# Tuning a minibinder against a fungal phosphatidylglycerol/phosphatidylinositol transfer protein

Target sequence: MKFLSTAAALLVCLAPVSTTARSLDFFKSSQSPIQAQAKSVPGNNPLEYCNDPSGDILDIKQVDLSPNPPLPGKTLAITASGTLREKIEDGAYVLLEVKYGLITLVRQTADLCEQLVNVELKCPLGPGDMTLTKQVDLPKQIPPGKYTVQADVFNSDGEHITCLKALNIEFKGPF

Starting binder, 79 residues: SSSSSSFREELRRHFEEFLERFKKLIEESAGDGDDADELEEALKLFEENKDEFVYFFQELFFFLAFFGGFRSRDLSSSS

The two are predicted to dock like this:
């Protein structure tokens, strides 16, 4: 479990950097993260952009979570606003990935426009301003640990609408 | 309507696959110390709360889809 399991996650790319990073430095993977500084999503939230958001179709104005951080067994209110710079076409999709530690909980795509049918919206969605509020209930018991969430949203032609991640979501239980 | 219920079933299937992978990881790590007890408790919590996790993920997908361009008359006036 110790050396081989963590080295396997890094060494699948076959770089022999493992000789210097046999200890706590495994996770740094110092050769990868050159995006310099993760850019925070505006608002009261734990989200960061996955990459430089300047070319994204969605210009996020604000995302607020209440409570922040989210709490087990509590209702999480999510308020989000922004501006779409281009219309969203039929064929747009969302990829959601959630990990517990290094183990993938969910990695699934959903057709964006198919999800809208239930609310009598349909693509194409015109460009313009948007505001949305949603309340969701978190599970009452969430195993302690660190969770990674990434949501990647694409238009039909593969252009990025947005990509958001939360890397440091830690739950410790009700205390 | 029918697409949202089939999507939840797909999410449940993925979550069940996660539970199986997690269980196998714990079995392969058995005897490596006290961490196995913590992982077994985490697995138990995931299993006991599966429906709540699946529902929560479905609601996140729904929100993310709406975030891509949904606009309601009521939302623009109240916020």
């Amino acid at each position: 479990m110790k050396f081989l399991s963590t080295a396997a996650a890094l060494l699948v790319c076959l770089a022999p950097v493992s000789t210097t990073a046999r200890s706590l430095d495994f996770f740094k993977s110092s050769q990868s993260p050159i995006q310099a500084q993760a850019k925070s999503v505006p608002g009261n939230n734990p989200l960061e952009y996955c990459n430089d958001p300047s070319g994204d179709i969605l210009d996020i104005k604000q995302v607020d979570l209440s409570p922040n951080p989210p709490l087990p067994g509590k209702t999480l209110a999510i308020t989000a606003s922004g501006t779409l710079r281009e219309k969203i076409e039929d064929g747009a999709y969302v990829l959601l990935e959630v990990k517990y530690g290094l183990i993938t909980l969910v990695r699934q795509t959903a057709d964006l426009c198919e999800q809208l049918v239930n609310v009598e919206l349909k693509c194409p969605l015109g460009p313009g301003d948007m505001t949305l509020t949603k309340q969701v209930d978190l599970p009452k018991q969430i195993p302690p640990g660190k969770y990674t969430v990434q949501a990647d949203v694409f238009n039909s032609d593969g252009e990025h609408i947005t990509c958001l991640k939360a890397l440091n979501i830690e739950f410790k239980g009700p205390f | 309507s029918s697409s949202s219920s089939s999507f939840r079933e797909e999410l449940r299937r993925h979550f069940e696959e996660f539970l199986e992978r997690f269980k196998k990881l714990i079995e392969e790590s058995a005897g490596d110390g006290d961490d196995a007890d913590e992982l077994e408790e985490a697995l138990k919590l995931f299993e006991e709360n599966k429906d709540e996790f699946v529902y929560f993920f479905q609601e996140l997908f729904f929100f993310l889809a709406f975030f891509g361009g949904f606009r309601s008359r009521d939302l623009s006036s109240s916020s």

The site on this transfer protein consists mostly of β-strands rich in hydrophobic residues. The binder's first helix lies along target residues 100–110, while its phenylalanine-rich second helix reaches from target Pro143 to Leu58, followed by a loop. Every structure and outcome here is computed, and none is measured.

## Glu38His/Phe67Leu/Phe70Gly

The first mutant modeled is Glu38His/Phe67Leu/Phe70Gly, and it appears to enhance binding.

In the second helix, binder Phe67 touches target Leu58, Ala80 and Met130, while leucine keeps only Leu58. In the loop, Phe70Gly gives up packing against target Leu132, and position 38 makes no steady contact before or after. Fewer contacts do not explain a gain, though smaller side chains may relieve crowding. All three substitutions are carried forward.

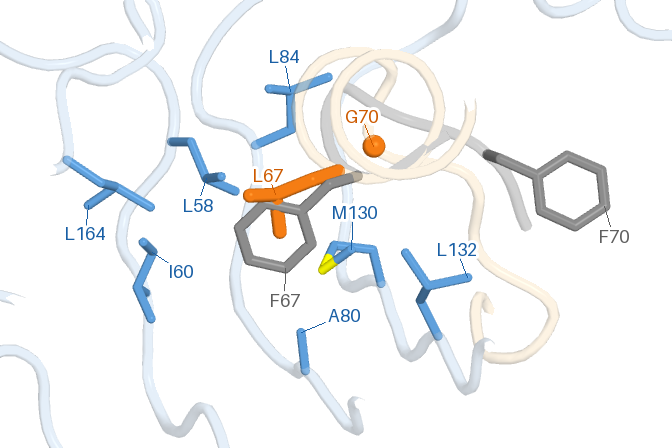
Phe67Leu and Phe70Gly near target Leu58, Met130 and Leu132, with old side chains gray, new ones orange and target residues blue. Each close-up shows one of several predicted models, with close polar atoms joined by dashes; a bond that most other predictions lack is treated as absent in the text.

## Phe56His/Arg71Phe

Consider Phe56His/Arg71Phe. Relative to the best design so far, predicted affinity is sharply lowered.

Binder Phe56, in the second helix, rests on target Val136, Leu138 and Pro139, whereas loop residue Arg71 only grazes the target. The mutant cannot be placed confidently, so its contacts are unknown. Polar histidine plausibly suits that nonpolar patch poorly.

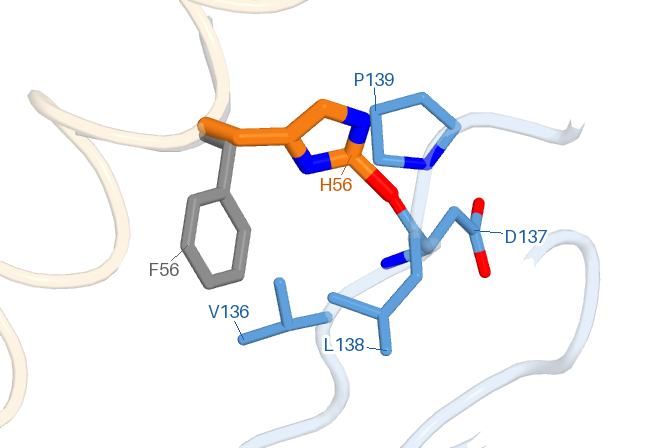
Phe56His with target Val136, Leu138 and Pro139.

## Phe56Tyr/Phe62Met

In terms of predicted binding, Phe56Tyr/Phe62Met is a large step backward.

Binder Tyr56 keeps the same neighbors but brings them a hydroxyl, so polarity may again be costly. Further along the helix, Phe62Met trades target Gln115, Val119 and Lys134 for Asn118. Binder His14 also loses its hydrogen bond to target Gln108. Either substitution could be responsible.

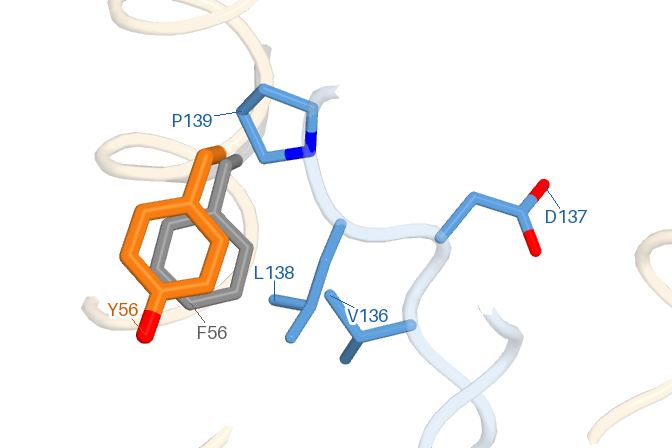
Phe56Tyr with target Val136, Leu138 and Pro139.

## Glu10Leu/Leu39Tyr/Phe66Ala

Next comes Glu10Leu/Leu39Tyr/Phe66Ala, which appears in the model to strengthen binding.

Binder Leu10 lies against target Gln108, as the glutamate did, and Tyr39 makes a new, faint contact with target Tyr100. Phe66Ala gives up target Leu116 and Val119 but retains Leu132. This end of the second helix may have been too bulky, though no substitution is isolated. All three are kept.

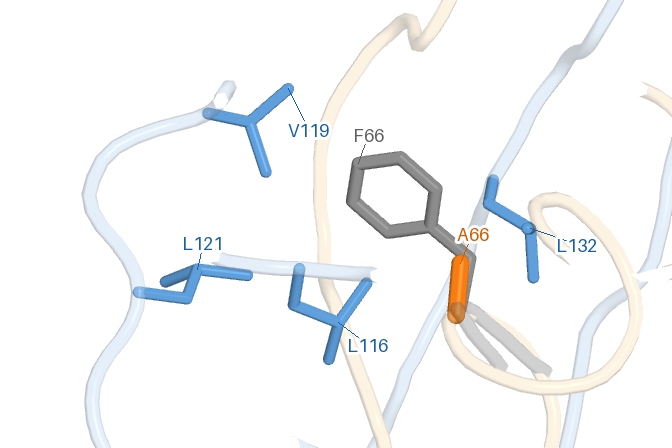
Phe66Ala with target Leu116, Val119 and Leu132.

## Phe63Ile/Leu67Val/Asp74Glu

Take Phe63Ile/Leu67Val/Asp74Glu, for which computed affinity is lowered.

Phe63Ile exchanges target Leu132 for Val136, and binder Val67 only brushes the Leu58 that leucine rested on. In the loop, Asp74Glu loses a faint contact with target Thr133. Isoleucine and valine are β-branched, with shorter reach and less preference for helices, which may loosen packing.

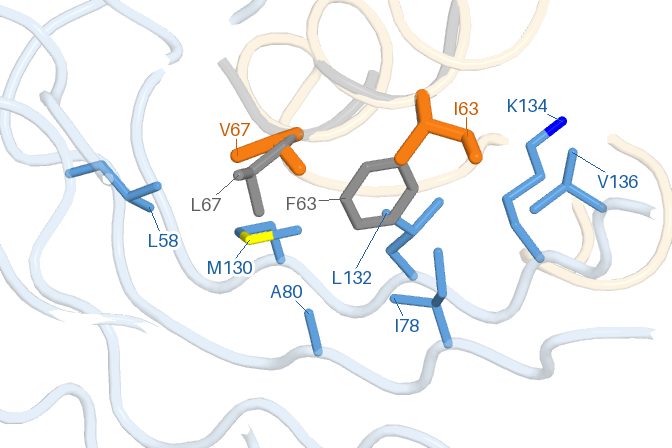
Phe63Ile and Leu67Val among target Leu58, Ile78, Leu132 and Lys134.

## Ser1Tyr/Phe61Asn

For predicted binding, Ser1Tyr/Phe61Asn is a major setback.

Binder Phe61 spreads from the second helix across target Val94, Leu96, Gln108, Thr109 and Ala110. Small, polar asparagine hardly reaches this surface, and binder Phe62 also slips off target Val119. Ser1Tyr loses only a glancing contact with target Asn118, making the missing ring the likelier cause.

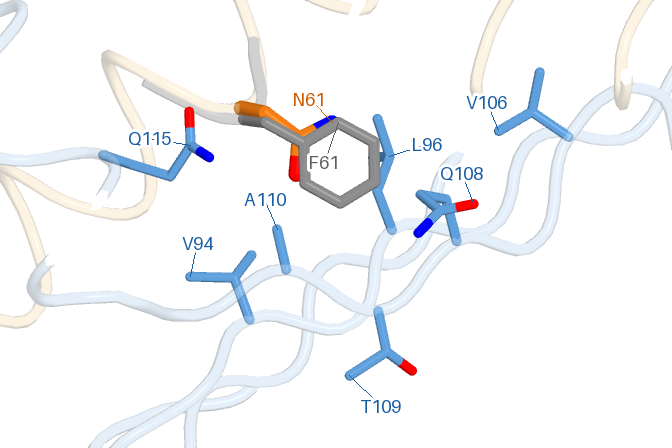
Phe61Asn with target Val94, Leu96, Gln108 and Ala110.

## Phe18Tyr/Arg73Ala

Modeling Phe18Tyr/Arg73Ala suggests that it enhances binding.

On the first helix, binder Phe18 touches target Ile103 and Leu105. Tyrosine instead lies along Thr104 to Arg107 and hydrogen-bonds to the Arg107 backbone, so a hydroxyl here has a partner available.

In the loop, Arg73Ala drops a hydrogen bond to the target's Val119 backbone but extends backbone pairing from Thr131 to Thr133, like an added strand. Together these changes seem to outweigh losses elsewhere, including binder Arg21's bond to target Thr104. Both are carried forward.

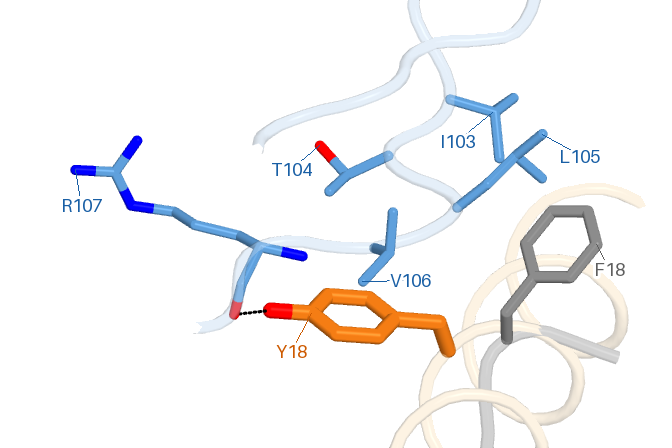
Phe18Tyr beside target Ile103 through Arg107.

## Leu19Val/Phe22Val

With Leu19Val/Phe22Val, expected affinity falls steeply below that of the best design so far.

On the first helix, binder Phe22 covers target Tyr100 and Ile103, and Leu19 skims target Leu105. No reliable arrangement emerges for the mutant. Two valines could both shrink this hydrophobic face and destabilize the helix.

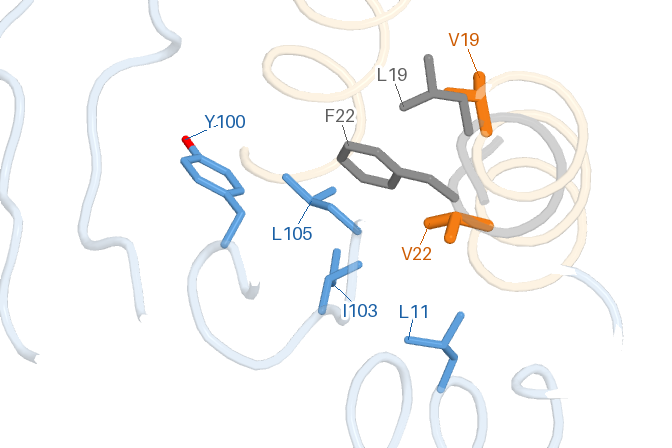
Phe22Val and Leu19Val near target Tyr100, Ile103 and Leu105.

## Leu10Ile/Leu19Thr/Leu67Gln

In predicted binding, Leu10Ile/Leu19Thr/Leu67Gln is a long step backward.

Binder Leu67 now touches target Leu58, Met130 and Leu132, but glutamine keeps only Leu132, probably because an amide fits poorly among nonpolar groups. Leu10Ile changes little, and Leu19Thr loses its light touch on target Leu105. Binder Phe15 also leaves Leu105, and Glu52 loses its salt bridge to target Lys140.

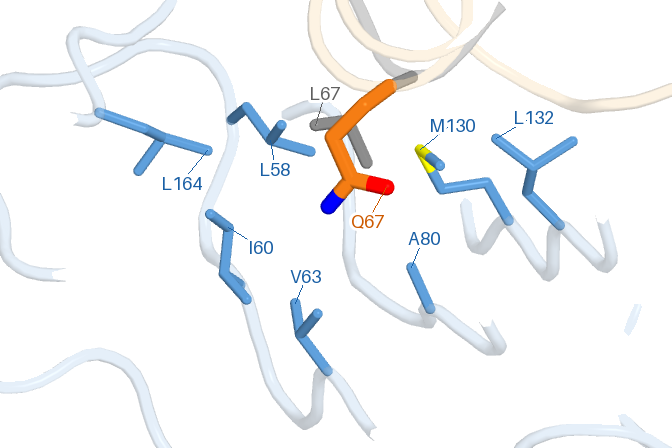
Leu67Gln with target Leu58, Met130 and Leu132.

## Leu11Gln/Tyr18Leu/Glu52Phe

Here the model is of Leu11Gln/Tyr18Leu/Glu52Phe, which appears to impair binding severely.

The complex is too uncertain to read new contacts from. Leucine cannot supply binder Tyr18's hydrogen bond, and phenylalanine cannot pair with target Lys140 as the second helix's Glu52 does. Leu11Gln also makes a contact with target Gln108 more polar. Their separate costs are unknown.

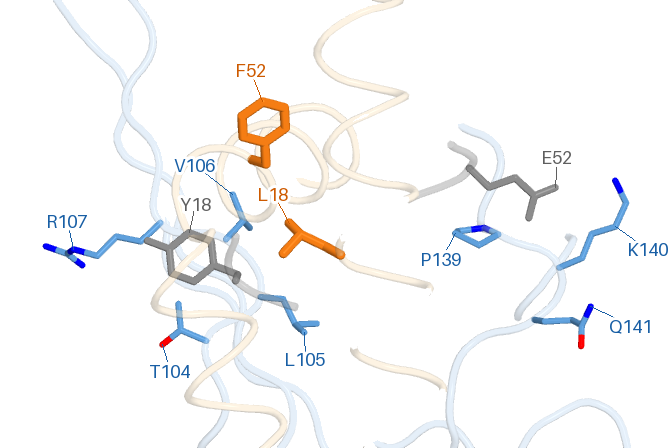
Tyr18Leu and Glu52Phe, overlaid on the earlier design's pose, near target Arg107 and Lys140.

## Phe15Gly/Glu52Asp/Leu75Val

Consider Phe15Gly/Glu52Asp/Leu75Val, whose predicted affinity is greatly reduced.

Again, no dependable placement is found. Glycine removes the ring resting on target Leu105 and may weaken the first helix. Aspartate keeps the charge but may fall short of target Lys140. Valine shortens the binder's loop residue Leu75, which lies against target Leu132 and Lys134.

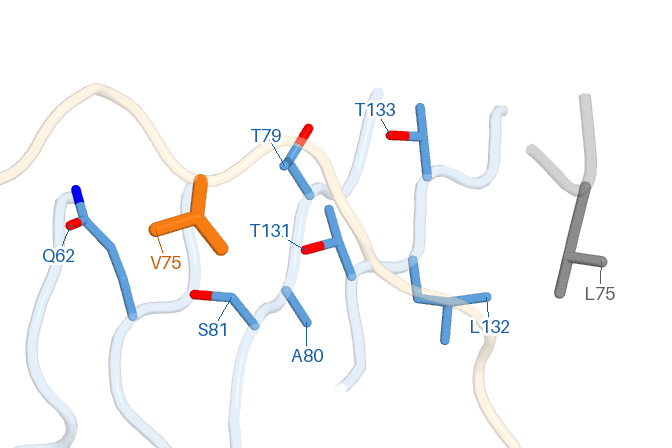
Leu75Val, overlaid on the earlier design's pose, near target Thr131, Leu132 and Thr133.

## Phe53Tyr/Phe61Ser/Phe63Leu

As computed, Phe53Tyr/Phe61Ser/Phe63Leu is a large loss for binding.

In the second helix, binder Tyr53 gains a hydrogen bond to the target's Gln141 backbone but leaves Ile142 and Pro143. Phe63Leu keeps its neighbors, while binder Ser61 scarcely reaches target Leu96. Like asparagine, serine probably leaves too much of that hydrophobic surface uncovered.

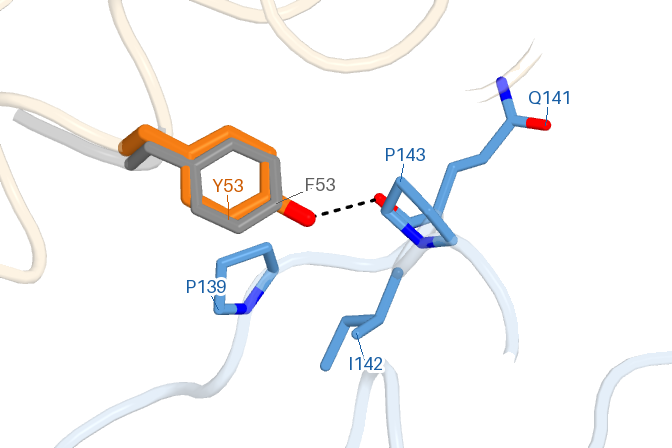
Phe53Tyr with target Pro139, Gln141, Ile142 and Pro143.

## Ser3Phe/Leu60Tyr

When Ser3Phe/Leu60Tyr is modeled, it appears to weaken binding greatly.

In the second helix, Leu60Tyr keeps target Leu96 and adds Val149, while binder Phe62 loses target Leu116. Ser3Phe loses a marginal contact with target Asn118. These small shifts do not explain the drop, though tyrosine may be too large or polar here.

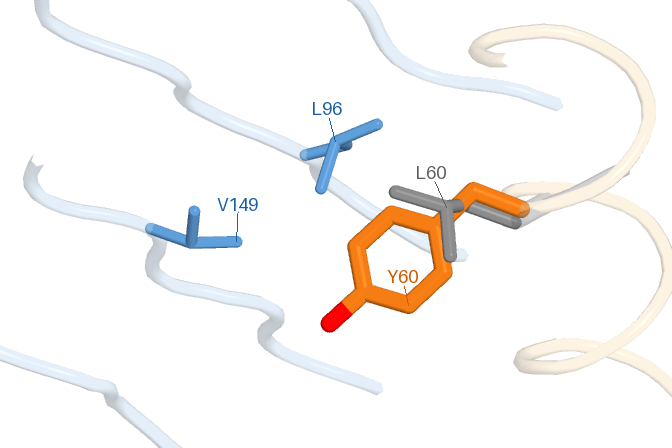
Leu60Tyr with target Leu96 and Val149.

## His14Asn/Asn49Arg

For His14Asn/Asn49Arg, predicted affinity is neither clearly raised nor lowered.

On the first helix, His14Asn moves a hydrogen bond from target Gln108 to the Arg107 backbone, and binder Tyr18 loses its own bond there. On the second, Asn49Arg packs more firmly against target Gln141, while binder Glu52's salt bridge disappears. Gains and losses may cancel, suggesting that neither lost interaction is indispensable. The mutant is not kept.

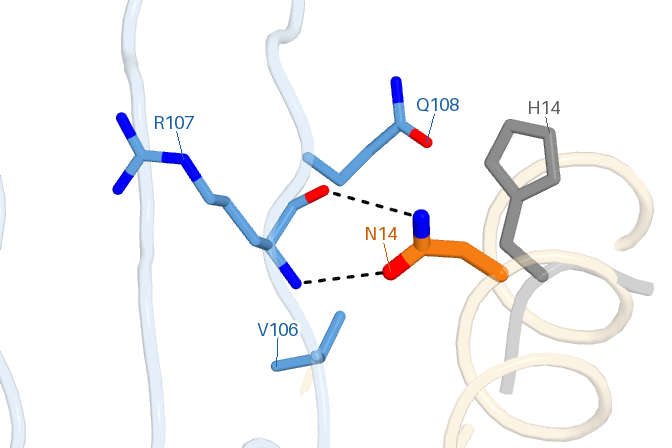
His14Asn with target Val106, Arg107 and Gln108.

## Ser1Asn/Ala73Gly

In terms of predicted binding, Ser1Asn/Ala73Gly is neither a gain nor a loss.

Binder Asn1 adds a backbone hydrogen bond to target Asn118. Gly73 still pairs with target Thr131 but not Thr133, and binder Leu75 loses its bond to target Lys134. The loop seems to tolerate some fraying. Neither substitution is kept.

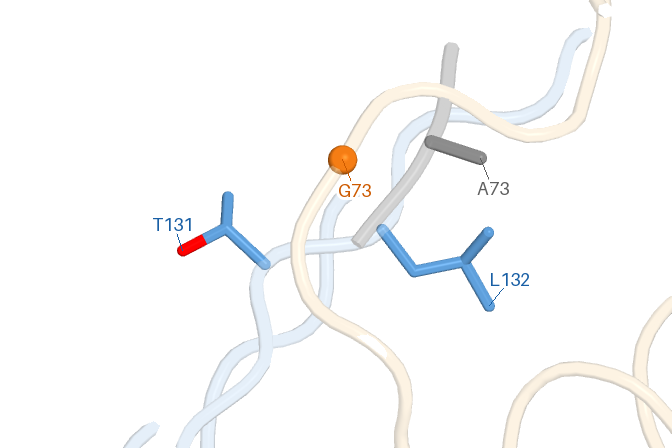
Ala73Gly with target Thr131 and Leu132.

## The resulting complex

The best design overall combines Glu10Leu/Phe18Tyr/Glu38His/Leu39Tyr/Phe66Ala/Phe67Leu/Phe70Gly/Arg73Ala. It is predicted to bind far better than the start, with a confidently modeled interface in which binder His38 and Tyr39 both engage target Tyr100.

Final binder sequence: SSSSSSFRELLRRHFEEYLERFKKLIEESAGDGDDADHYEEALKLFEENKDEFVYFFQELFFFLAALGGGRSADLSSSS

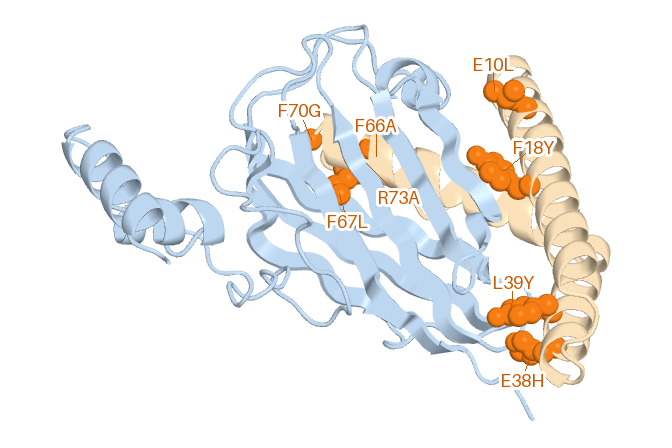
The whole final complex, with the target pale blue, the binder pale orange and side chains that differ from the start as orange spheres.

## What this target wants

Because substitutions came in groups, preferences at single positions remain inferences. The predictions favor a hydrophobic second helix, with binder Phe61 over target Val94 and Leu96, Phe56 on target Val136 to Pro139, and Phe53, Leu60, Phe62 and Phe63 retained. Toward its end they favor less bulk, with Ala66 and Gly70, but a full-length leucine at 67.

On the first helix, they favor binder Phe15 and Phe22 against the target's Tyr100 to Leu105 stretch, Leu19 beside them, and Tyr18 along the strand. Polar contacts fit where partners exist, as with binder Glu52 at target Lys140 and the Ala73 and Leu75 backbones along target Thr131 to Lys134.

The predictions argue against polar groups at binder positions 56, 60, 61 and 67, and against shrinking the rings at 15, 18 and 22.